The target is a MoaD/ThiS family protein from a Bacillota bacterium.

Target sequence: MRVRFFFFLKEAAGTDEVLIPAGSAPCLRALVQVLQDRFGERLARQIVTEDGEIRRDINILVNGRNVQFLEGADTKLDDDDTISFLSPVAGG

Starting minibinder sequence: SPPEIAEELLDEADRIVDKGMKKAKTPEERRALQNAVARAKRAAYEKTKGVVKGSPEAALFRLFVLYFFIEKYVRAFLRSLQ

Predicted structure:
């Protein structure tokens, strides 16, 4: 599956995309753990809270559809999916 | 297709923000860019919060509105640097 990082997340990840091997992440929760393990705390702080929950102010899209309108962290992922992470922004 | 259109909208928004990131030289300028993106995200949320969720068409509409406000506020930031 292809994972894309947008806006300020590219700096935290050190890349604009990464390929995740088939079978590594059957759902979004599993993918987030793989990304935390691979990219470390700098990226993790942008994606999850201190409690390990996915931040509510980040947009995560599966093939263009926001997971808040799917199954959230339980959204199932396929090997040919594109998952896009848009940076959380303080503001408003 | 809806997924391909979504990728195009994200690519365009990302290109605008990338230009801002390259032009923001000081911590203050980077903070202003972050604020411009935050304003865009908030404005897009406010504009689309009443839209029926769940359809691919609604997802594209939300992304188009996000792209519109990213262009508006980040380009205003870019003009402020001139």
């Amino acid at each position: 599956m292809r994972v894309r990082f947008f806006f300020f997340l590219k700096e935290a990840a050190g890349t604009d995309e990464v390929l995740i091997p088939a079978g590594s992440a059957p759902c979004l929760r599993a993918l987030v753990q793989v990304l935390q393990d691979r990219f470390g705390e700098r990226l993790a702080r942008q994606i999850v809270t201190e409690d390990g929950e996915i931040r509510r102010d980040i947009n995560i899209l599966v093939n263009g559809r926001n997971v808040q309108f799917l199954e959230g962290a339980d959204t199932k992922l396929d090997d040919d999916d594109t998952i896009s992470f848009l940076s959380p922004v303080a503001g408003g | 297709s809806p997924p391909e259109i979504a990728e195009e909208l994200l690519d365009e928004a990302d290109r605008i923000v990338d230009k801002g990131m390259k032009k923001a030289k000081t911590p203050e300028e980077r903070r202003a860019l972050q604020n411009a993106v935050a304003r865009a995200k908030r404005a897009a949320y406010e504009k689309t919060k009443g839209v029926v969720k769940g359809s691919p068409e609604a997802a594209l509409f939300r992304l188009f509105v996000l792209y519109f406000f990213i262009e508006k506020y980040v380009r205003a930031f870019l003009r402020s640097l001139q």

All structures and binding effects described here are computational predictions, and none has been measured.

## Trial 1: Position 7

Glu7, in the binder's first helix, forms salt bridges with target Arg2 and Arg4. How does the swap p.Glu7Gln compare with the reference, the best design so far and at this point the starting one?

Result: Predicted affinity is lower. Gln7 rests against Arg4 but forms neither salt bridge, and binder Lys41 loses a hydrogen bond to the target's Asp57 backbone. Glutamine keeps the shape of glutamate, so the missing charge is the likely cause.

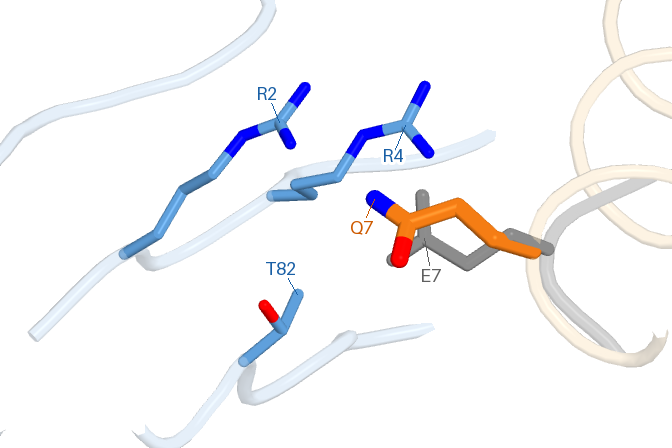
The p.Glu7Gln swap near target Arg2, Arg4 and Thr82, with the old side chain gray, the new one orange and target residues blue. Dashes in these pictures mark polar contacts in a single prediction; the discussion ignores those that don't recur across predictions.

## Trial 2: Position 45

Tyr45, in the binder's second helix, has no consistent contact with the target. What does p.Tyr45Met do?

Result: The rank is essentially unchanged, and the reference stays. Met45 does not engage the target either, so there seems little to gain or lose.

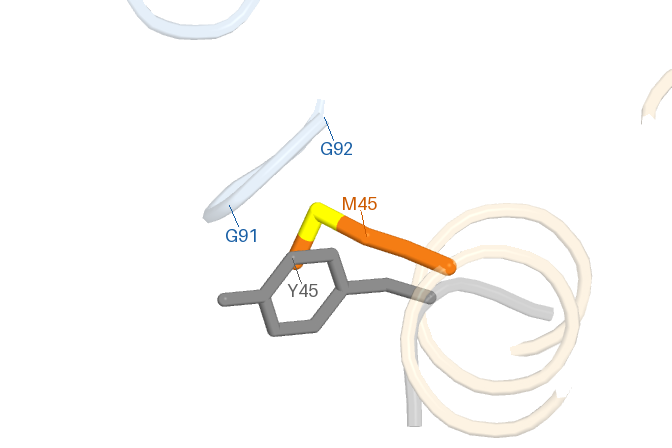
The p.Tyr45Met swap with target Gly91 and Gly92.

## Trial 3: Positions 11, 14 and 30

Binder Asp11 pairs with target Arg4, and binder Arg30 with target Glu11. Binder Asp14 touches the target's Phe6, hydrogen-bonds to its Phe7 backbone and pairs with its Lys10. What follows from p.Asp11Arg, p.Asp14Leu and p.Arg30Met together?

Result: The variant ranks far lower and cannot be placed reliably on the target. Each swap removes a salt-bridge partner, and Arg11 would bring positive charge toward target Arg4. Poor charge matching is plausible, though no one swap can be blamed.

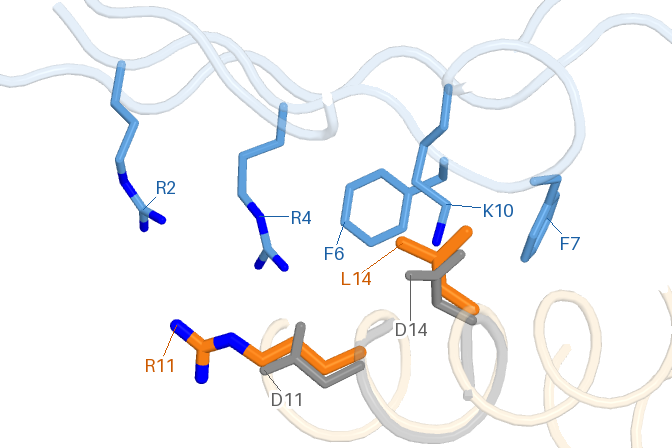
The p.Asp14Leu and p.Asp11Arg swaps laid onto the reference pose, with target Arg2, Arg4, Phe6, Phe7 and Lys10.

## Trial 4: Position 21

Met21, in the binder's first helix, lies against target Phe8 and Glu11. How does p.Met21Lys fare?

Result: Predicted affinity is about the same, so the swap is not kept. Lys21 still touches Phe8 and hydrogen-bonds to the target's Phe7 backbone, but it sits near the positive target Lys10. The new bond and the repulsion may cancel.

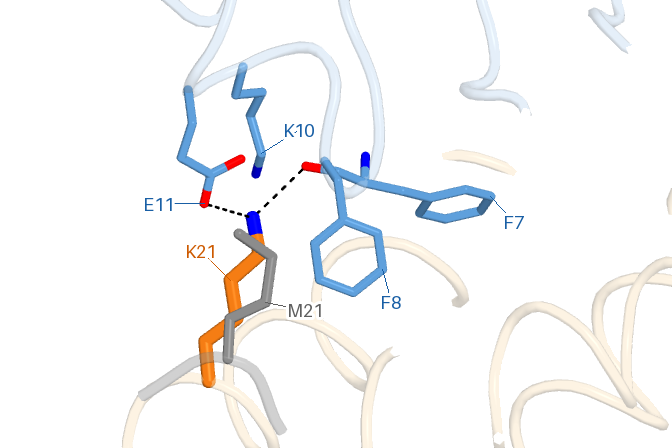
The p.Met21Lys swap among target Phe7, Phe8, Lys10 and Glu11.

## Trial 5: Position 33

Leu33, in the binder's second helix, leans on target Phe8. What happens with p.Leu33Ala?

Result: Predicted affinity is much lower. Ala33 no longer reaches the target. Binder Gln34 picks up target Ala90, but binder Met21 and Lys41 lose their links to target Glu11 and Asn59, respectively. A methyl group is probably too small to cover the Phe8 ring.

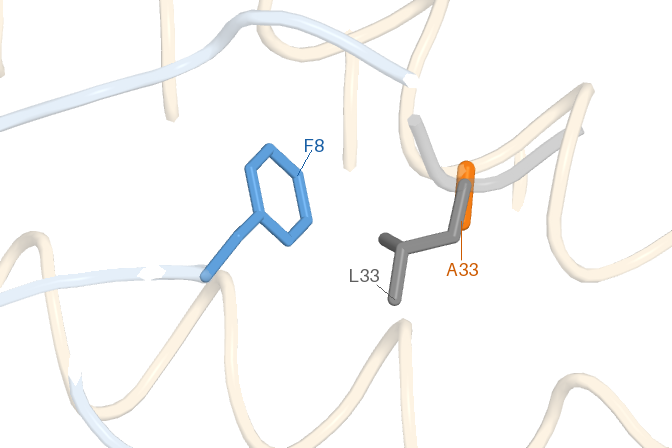
The p.Leu33Ala swap beside target Phe8.

## Trial 6: Position 10

Leu10, in the binder's first helix, sits against target Phe6, Leu61 and Leu86, all on strands. What is the effect of p.Leu10Lys?

Result: The design ranks far lower, and no dependable binding arrangement emerges. Burying a charge against this hydrophobic patch is likely too costly.

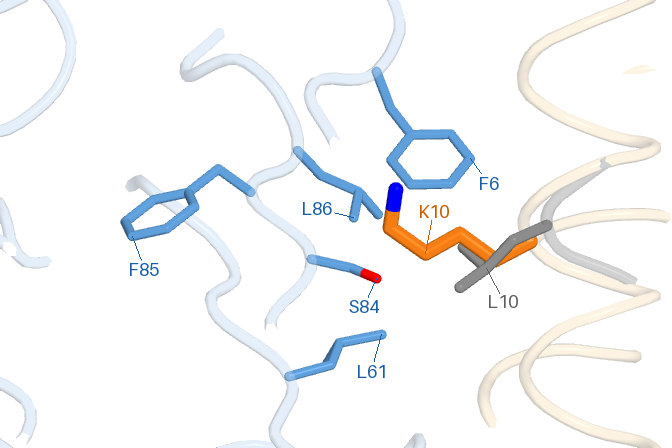
The p.Leu10Lys swap laid onto the reference pose, with target Phe6, Leu61, Ser84, Phe85 and Leu86.

## Trial 7: Position 41

Lys41, in the binder's second helix, hydrogen-bonds to the target's Asn59 and Asp57 backbone and touches its Val89. How does p.Lys41Gln compare?

Result: Predicted affinity is higher, and this becomes the reference. Gln41 keeps Asn59 and Val89 while trading the Asp57 bond for one to the target's Ser87 backbone. Binder Arg30, Val37 and Arg42 gain contacts with target Phe8, Phe7 and Val89, respectively. A shorter, neutral amide can both donate and accept hydrogen bonds, and may let the helix settle more snugly.

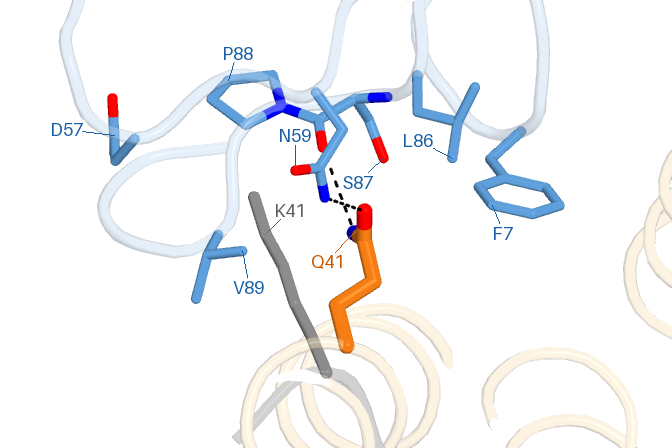
The p.Lys41Gln swap with target residues including Asp57, Asn59, Ser87 and Val89.

## Trial 8: Positions 21, 45 and 67

Binder Met21 touches target Phe8 and Glu11, while binder Tyr45 and third-helix Tyr67 have no lasting target contact. What comes of combining p.Met21Lys, p.Tyr45Met and p.Tyr67Arg?

Result: The combination ranks higher, and all three swaps join the reference. Lys21 makes the contacts seen in trial 4 and adds a salt bridge to target Glu11. Met45 grazes target Asn59 and Val89, and Arg67 makes no regular contact. Binder Pro3, Val17 and Gln41 newly meet target Asn63, Phe8 and Leu86, respectively.

The salt bridge may help, but credit cannot be assigned: the first two swaps were neutral alone on the starting design, and the third is not isolated.

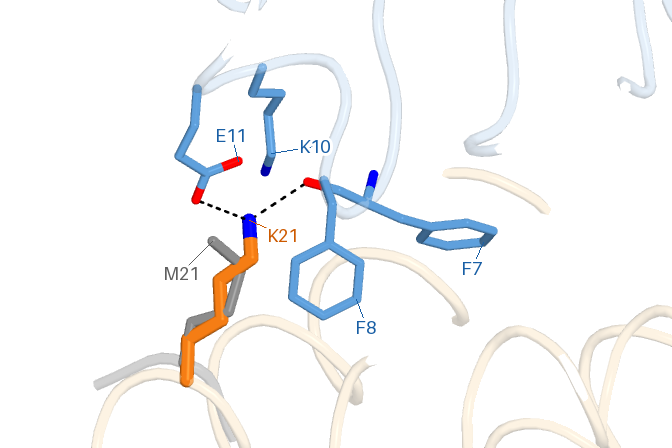
The p.Met21Lys swap in this combination, with target Phe7, Phe8, Lys10 and Glu11.

## Trial 9: Positions 41, 55 and 62

Binder Gln41 hydrogen-bonds to target Asn59 and Ser87 and touches Leu86 and Val89. The binder's loop residue Ser55 brushes target Arg65, and its third-helix Arg62 lies on target Phe69. How do p.Gln41Met, p.Ser55Asn and p.Arg62Tyr fare together?

Result: Predicted affinity is lower. Met41 touches target Phe7, Ile58, Asn59, Leu86 and Pro88 but makes no hydrogen bonds. Asn55 loses touch, and Tyr62 leaves Phe69 to bond with Asn59. Binder Ala38 moves from target Val89 to Pro88. Losing the amide's bonds may matter, although the other swaps could contribute.

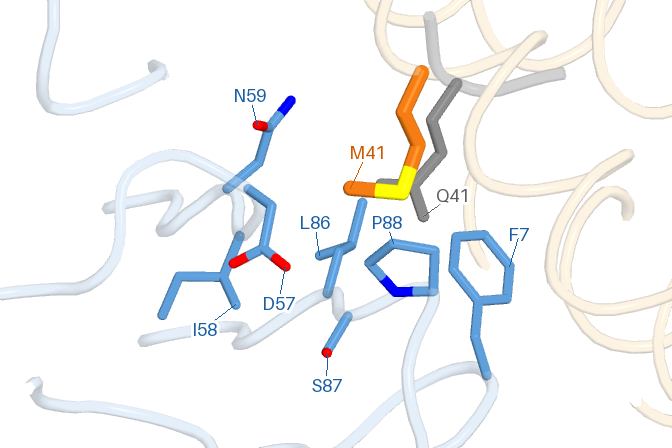
The p.Gln41Met swap with target residues including Phe7, Ile58, Asn59, Leu86 and Pro88.

## Trial 10: Positions 6, 34 and 70

Binder Ala6 just reaches target Gly64, while binder Gln34 and Ile70 touch target Phe8 and Phe7, respectively. What do p.Ala6Leu, p.Gln34Glu and p.Ile70Met do?

Result: The rank hardly moves, and the reference stands. Leu6 skims target Asn63 and Gly64, and Glu34 and Met70 keep their aromatic partners. Binder Pro3 and Leu63 lose their holds on Asn63 and Gly64. The main packing survives, which may explain the tolerance.

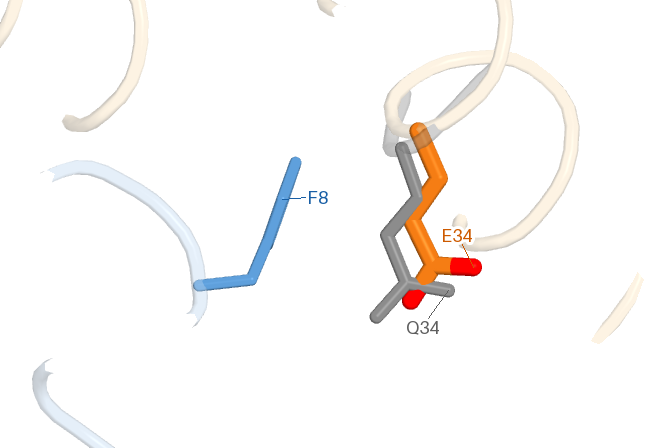
The p.Gln34Glu swap beside target Phe8.

## Trial 11: Position 42

Arg42, in the binder's second helix, touches target Val89 and hydrogen-bonds to its backbone. What about p.Arg42Val?

Result: Predicted affinity is little changed, and Arg42 stays. Val42 keeps the contact without the hydrogen bond, suggesting that this bond to the target's tail adds little.

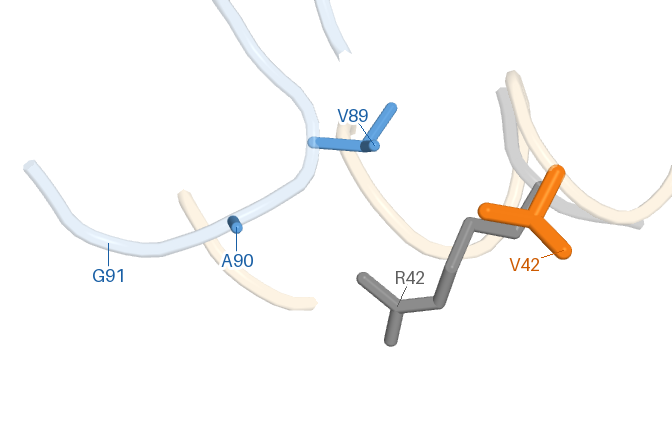
The p.Arg42Val swap with target Val89, Ala90 and Gly91.

## Trial 12: Position 41

Binder Gln41 bonds to target Asn59 and the Ser87 backbone, next to Leu86 and Val89. What does p.Gln41Tyr do on its own?

Result: The variant ranks far lower. Tyr41 touches target Phe7, Asn59, Leu86 and Val89 but makes neither hydrogen bond. Binder Val37 loses Phe7, and binder Arg42 loses Val89. The bulky ring probably crowds a site better served by a compact polar group.

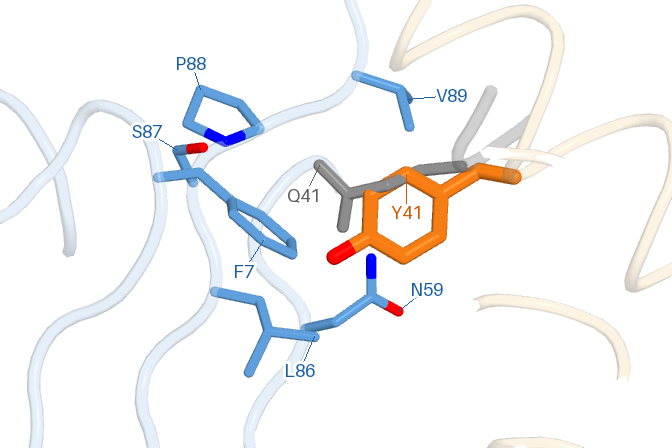
The p.Gln41Tyr swap with target residues including Phe7, Asn59, Leu86, Ser87 and Val89.

## Trial 13: Positions 35, 41 and 45

Along the binder's second helix, Asn35 bonds to the target's Gly92 backbone, Gln41 bonds to its Asn59 and Ser87, and Met45 grazes its Asn59 and Val89. What follows from p.Asn35Arg, p.Gln41Met and p.Met45Tyr?

Result: Predicted affinity is much lower. The binder sits differently, and none of the new residues holds onto the target. Binder Ala13, Val17 and Lys21 lose contacts with target Phe7 or Phe8, while binder Tyr73 meets target Phe7 and Leu86, and binder Arg62 nears the like-charged target Arg65. Gln41 may help hold the original arrangement, but the swaps cannot be separated.

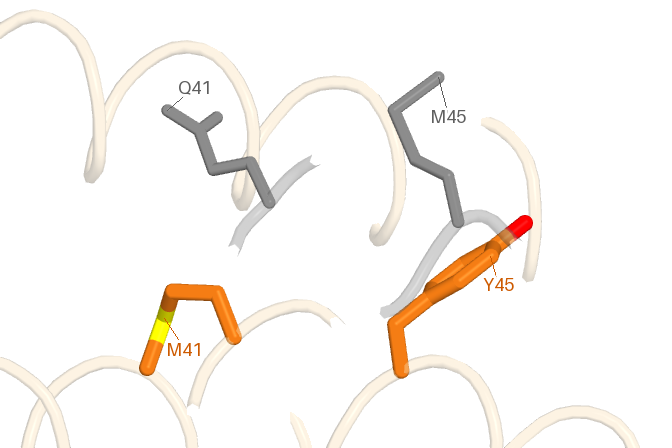
The p.Gln41Met and p.Met45Tyr swaps, with the old binder laid onto the new pose and no target residue near enough to draw.

## Trial 14: Position 35

Binder Asn35 hydrogen-bonds to the backbone of Gly92, the target's last residue. How does p.Asn35Asp compare?

Result: It ranks about level and is not kept. Asp35 has no lasting target contact. Glycine-rich tails tend to be mobile, so the lost bond may be worth little.

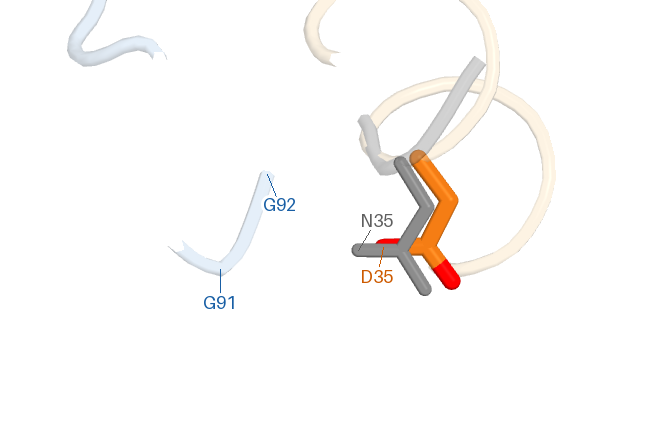
The p.Asn35Asp swap with target Gly91 and Gly92.

## Trial 15: Position 17

Val17, in the binder's first helix, nestles against target Phe7 and Phe8. What happens with p.Val17Met?

Result: Predicted affinity is lower. Met17 touches both rings and binder Lys21 gains packing with Phe7, but binder Asp14 loses its bond to the Phe7 backbone and binder Gln41 loses target Leu86. The longer side chain may nudge its neighbours out of place.

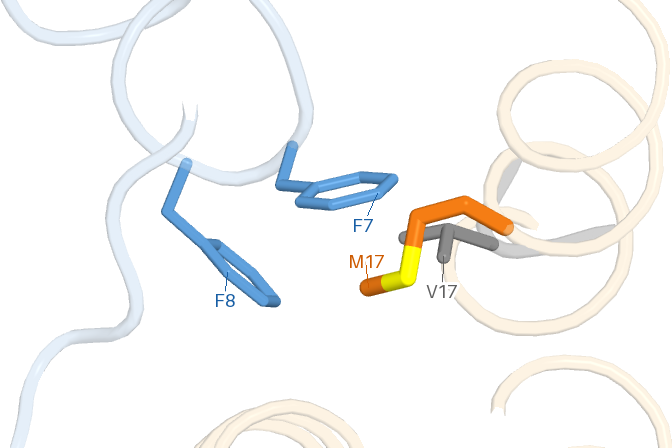
The p.Val17Met swap against target Phe7 and Phe8.

## Trial 16: Positions 10, 31 and 33

Binder Leu10 covers target Phe6, Leu61 and Leu86, binder Arg31 has no regular target contact, and binder Leu33 touches target Phe8. What do p.Leu10Phe, p.Arg31Asn and p.Leu33Ile do together?

Result: The design ranks far lower, and the binder changes position. Phe10 keeps the old partners and adds target Asn59 and Ser84, Asn31 remains uninvolved, and Ile33 only brushes Phe8. Binder Glu7 loses its salt bridge to target Arg2, and binder Gln41 its bond to Asn59. Extra bulk at 10, weaker packing at 33, or both could be responsible.

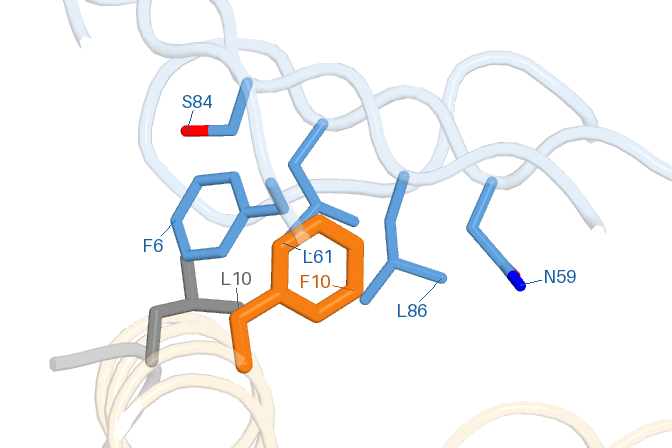
The p.Leu10Phe swap with target Phe6, Asn59, Leu61, Ser84 and Leu86.

## Trial 17: Positions 7, 11 and 34

Binder Glu7 pairs with target Arg2 and Arg4, binder Asp11 also pairs with Arg4, and binder Gln34 touches target Phe8. How do p.Glu7Asn, p.Asp11Glu and p.Gln34Met fare?

Result: Predicted affinity is much lower, and the complex cannot be modelled with confidence. Losing the charge at 7 fits trial 1, and the longer acid at 11 may pair less well, but individual effects are unknown.

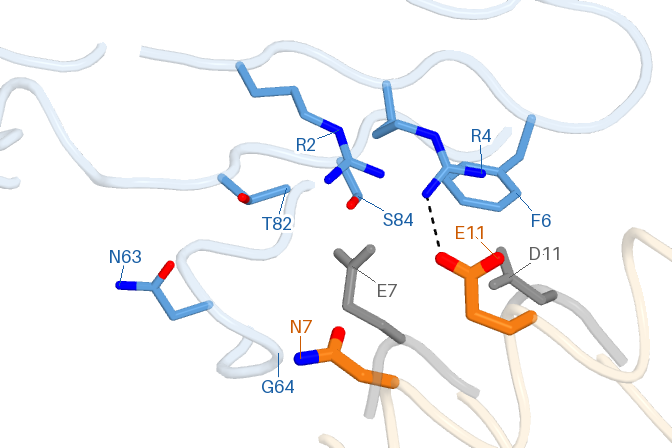
The p.Glu7Asn and p.Asp11Glu swaps with target residues including Arg2, Arg4 and Phe6.

## Trial 18: Positions 21, 45 and 62

Binder Lys21 bonds to the target's Phe7 backbone, touches its Phe8 and pairs with its Glu11, close to its Lys10. Binder Met45 grazes target Asn59 and Val89, and binder Arg62 lies on target Phe69. What comes of p.Lys21Met, p.Met45Tyr and p.Arg62Met?

Result: This variant ranks lower. Met21 touches Phe8 and Glu11 without the polar bonds, Tyr45 falls out of contact, and Met62 keeps Phe69. Binder Val17 loses Phe8. Undoing part of trial 8 may explain the drop, though the swap at 62 could share in it.

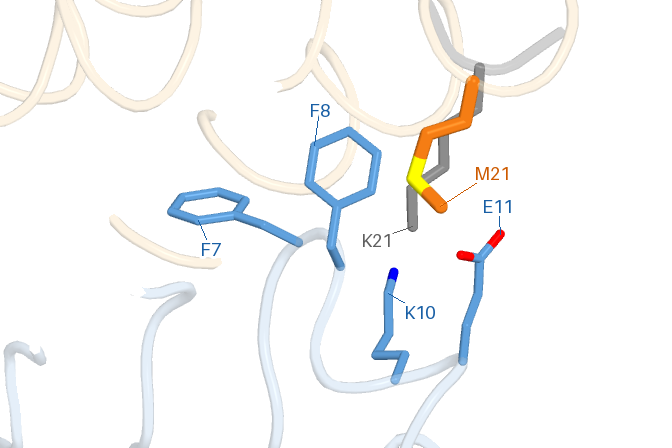
The p.Lys21Met swap with target Phe7, Phe8, Lys10 and Glu11.

## The final design

The best design is the reference from trial 8, carrying p.Met21Lys, p.Lys41Gln, p.Tyr45Met and p.Tyr67Arg. It ranks far higher than the start, and its interface is predicted with confidence.

Final sequence: SPPEIAEELLDEADRIVDKGKKKAKTPEERRALQNAVARAQRAAMEKTKGVVKGSPEAALFRLFVLRFFIEKYVRAFLRSLQ

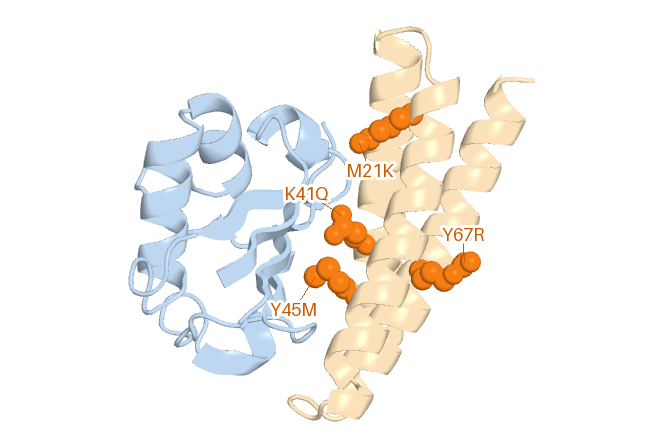
The final complex, with the target pale blue, the binder pale orange and the side chains that differ from the start as orange spheres.

## What this target wants

The predictions favor well-sized hydrophobic side chains on the binder: Leu10 against target Phe6, Leu61 and Leu86, Val17 against target Phe7 and Phe8, and Leu33 against Phe8. Around these they favor acids, with binder Glu7 and Asp11 facing target Arg2 and Arg4, and binder Asp14 and Asp18 facing target Lys10. Of these acids, only Glu7 is tested alone.

At binder position 41, they favor a neutral amide that bonds to target Asn59 and the Ser87 backbone. Lys21 suits the target's Phe7 backbone and Glu11, though its benefit appears only in combination. Binder positions 35, 42 and 45 each tolerate a single swap.

The changes to avoid are removing the acid at 7, putting a charge at 10, lengthening 17, shrinking 33 and placing an aromatic ring at 41. Touching more target residues does not ensure higher predicted affinity, especially when hydrogen bonds are lost in exchange.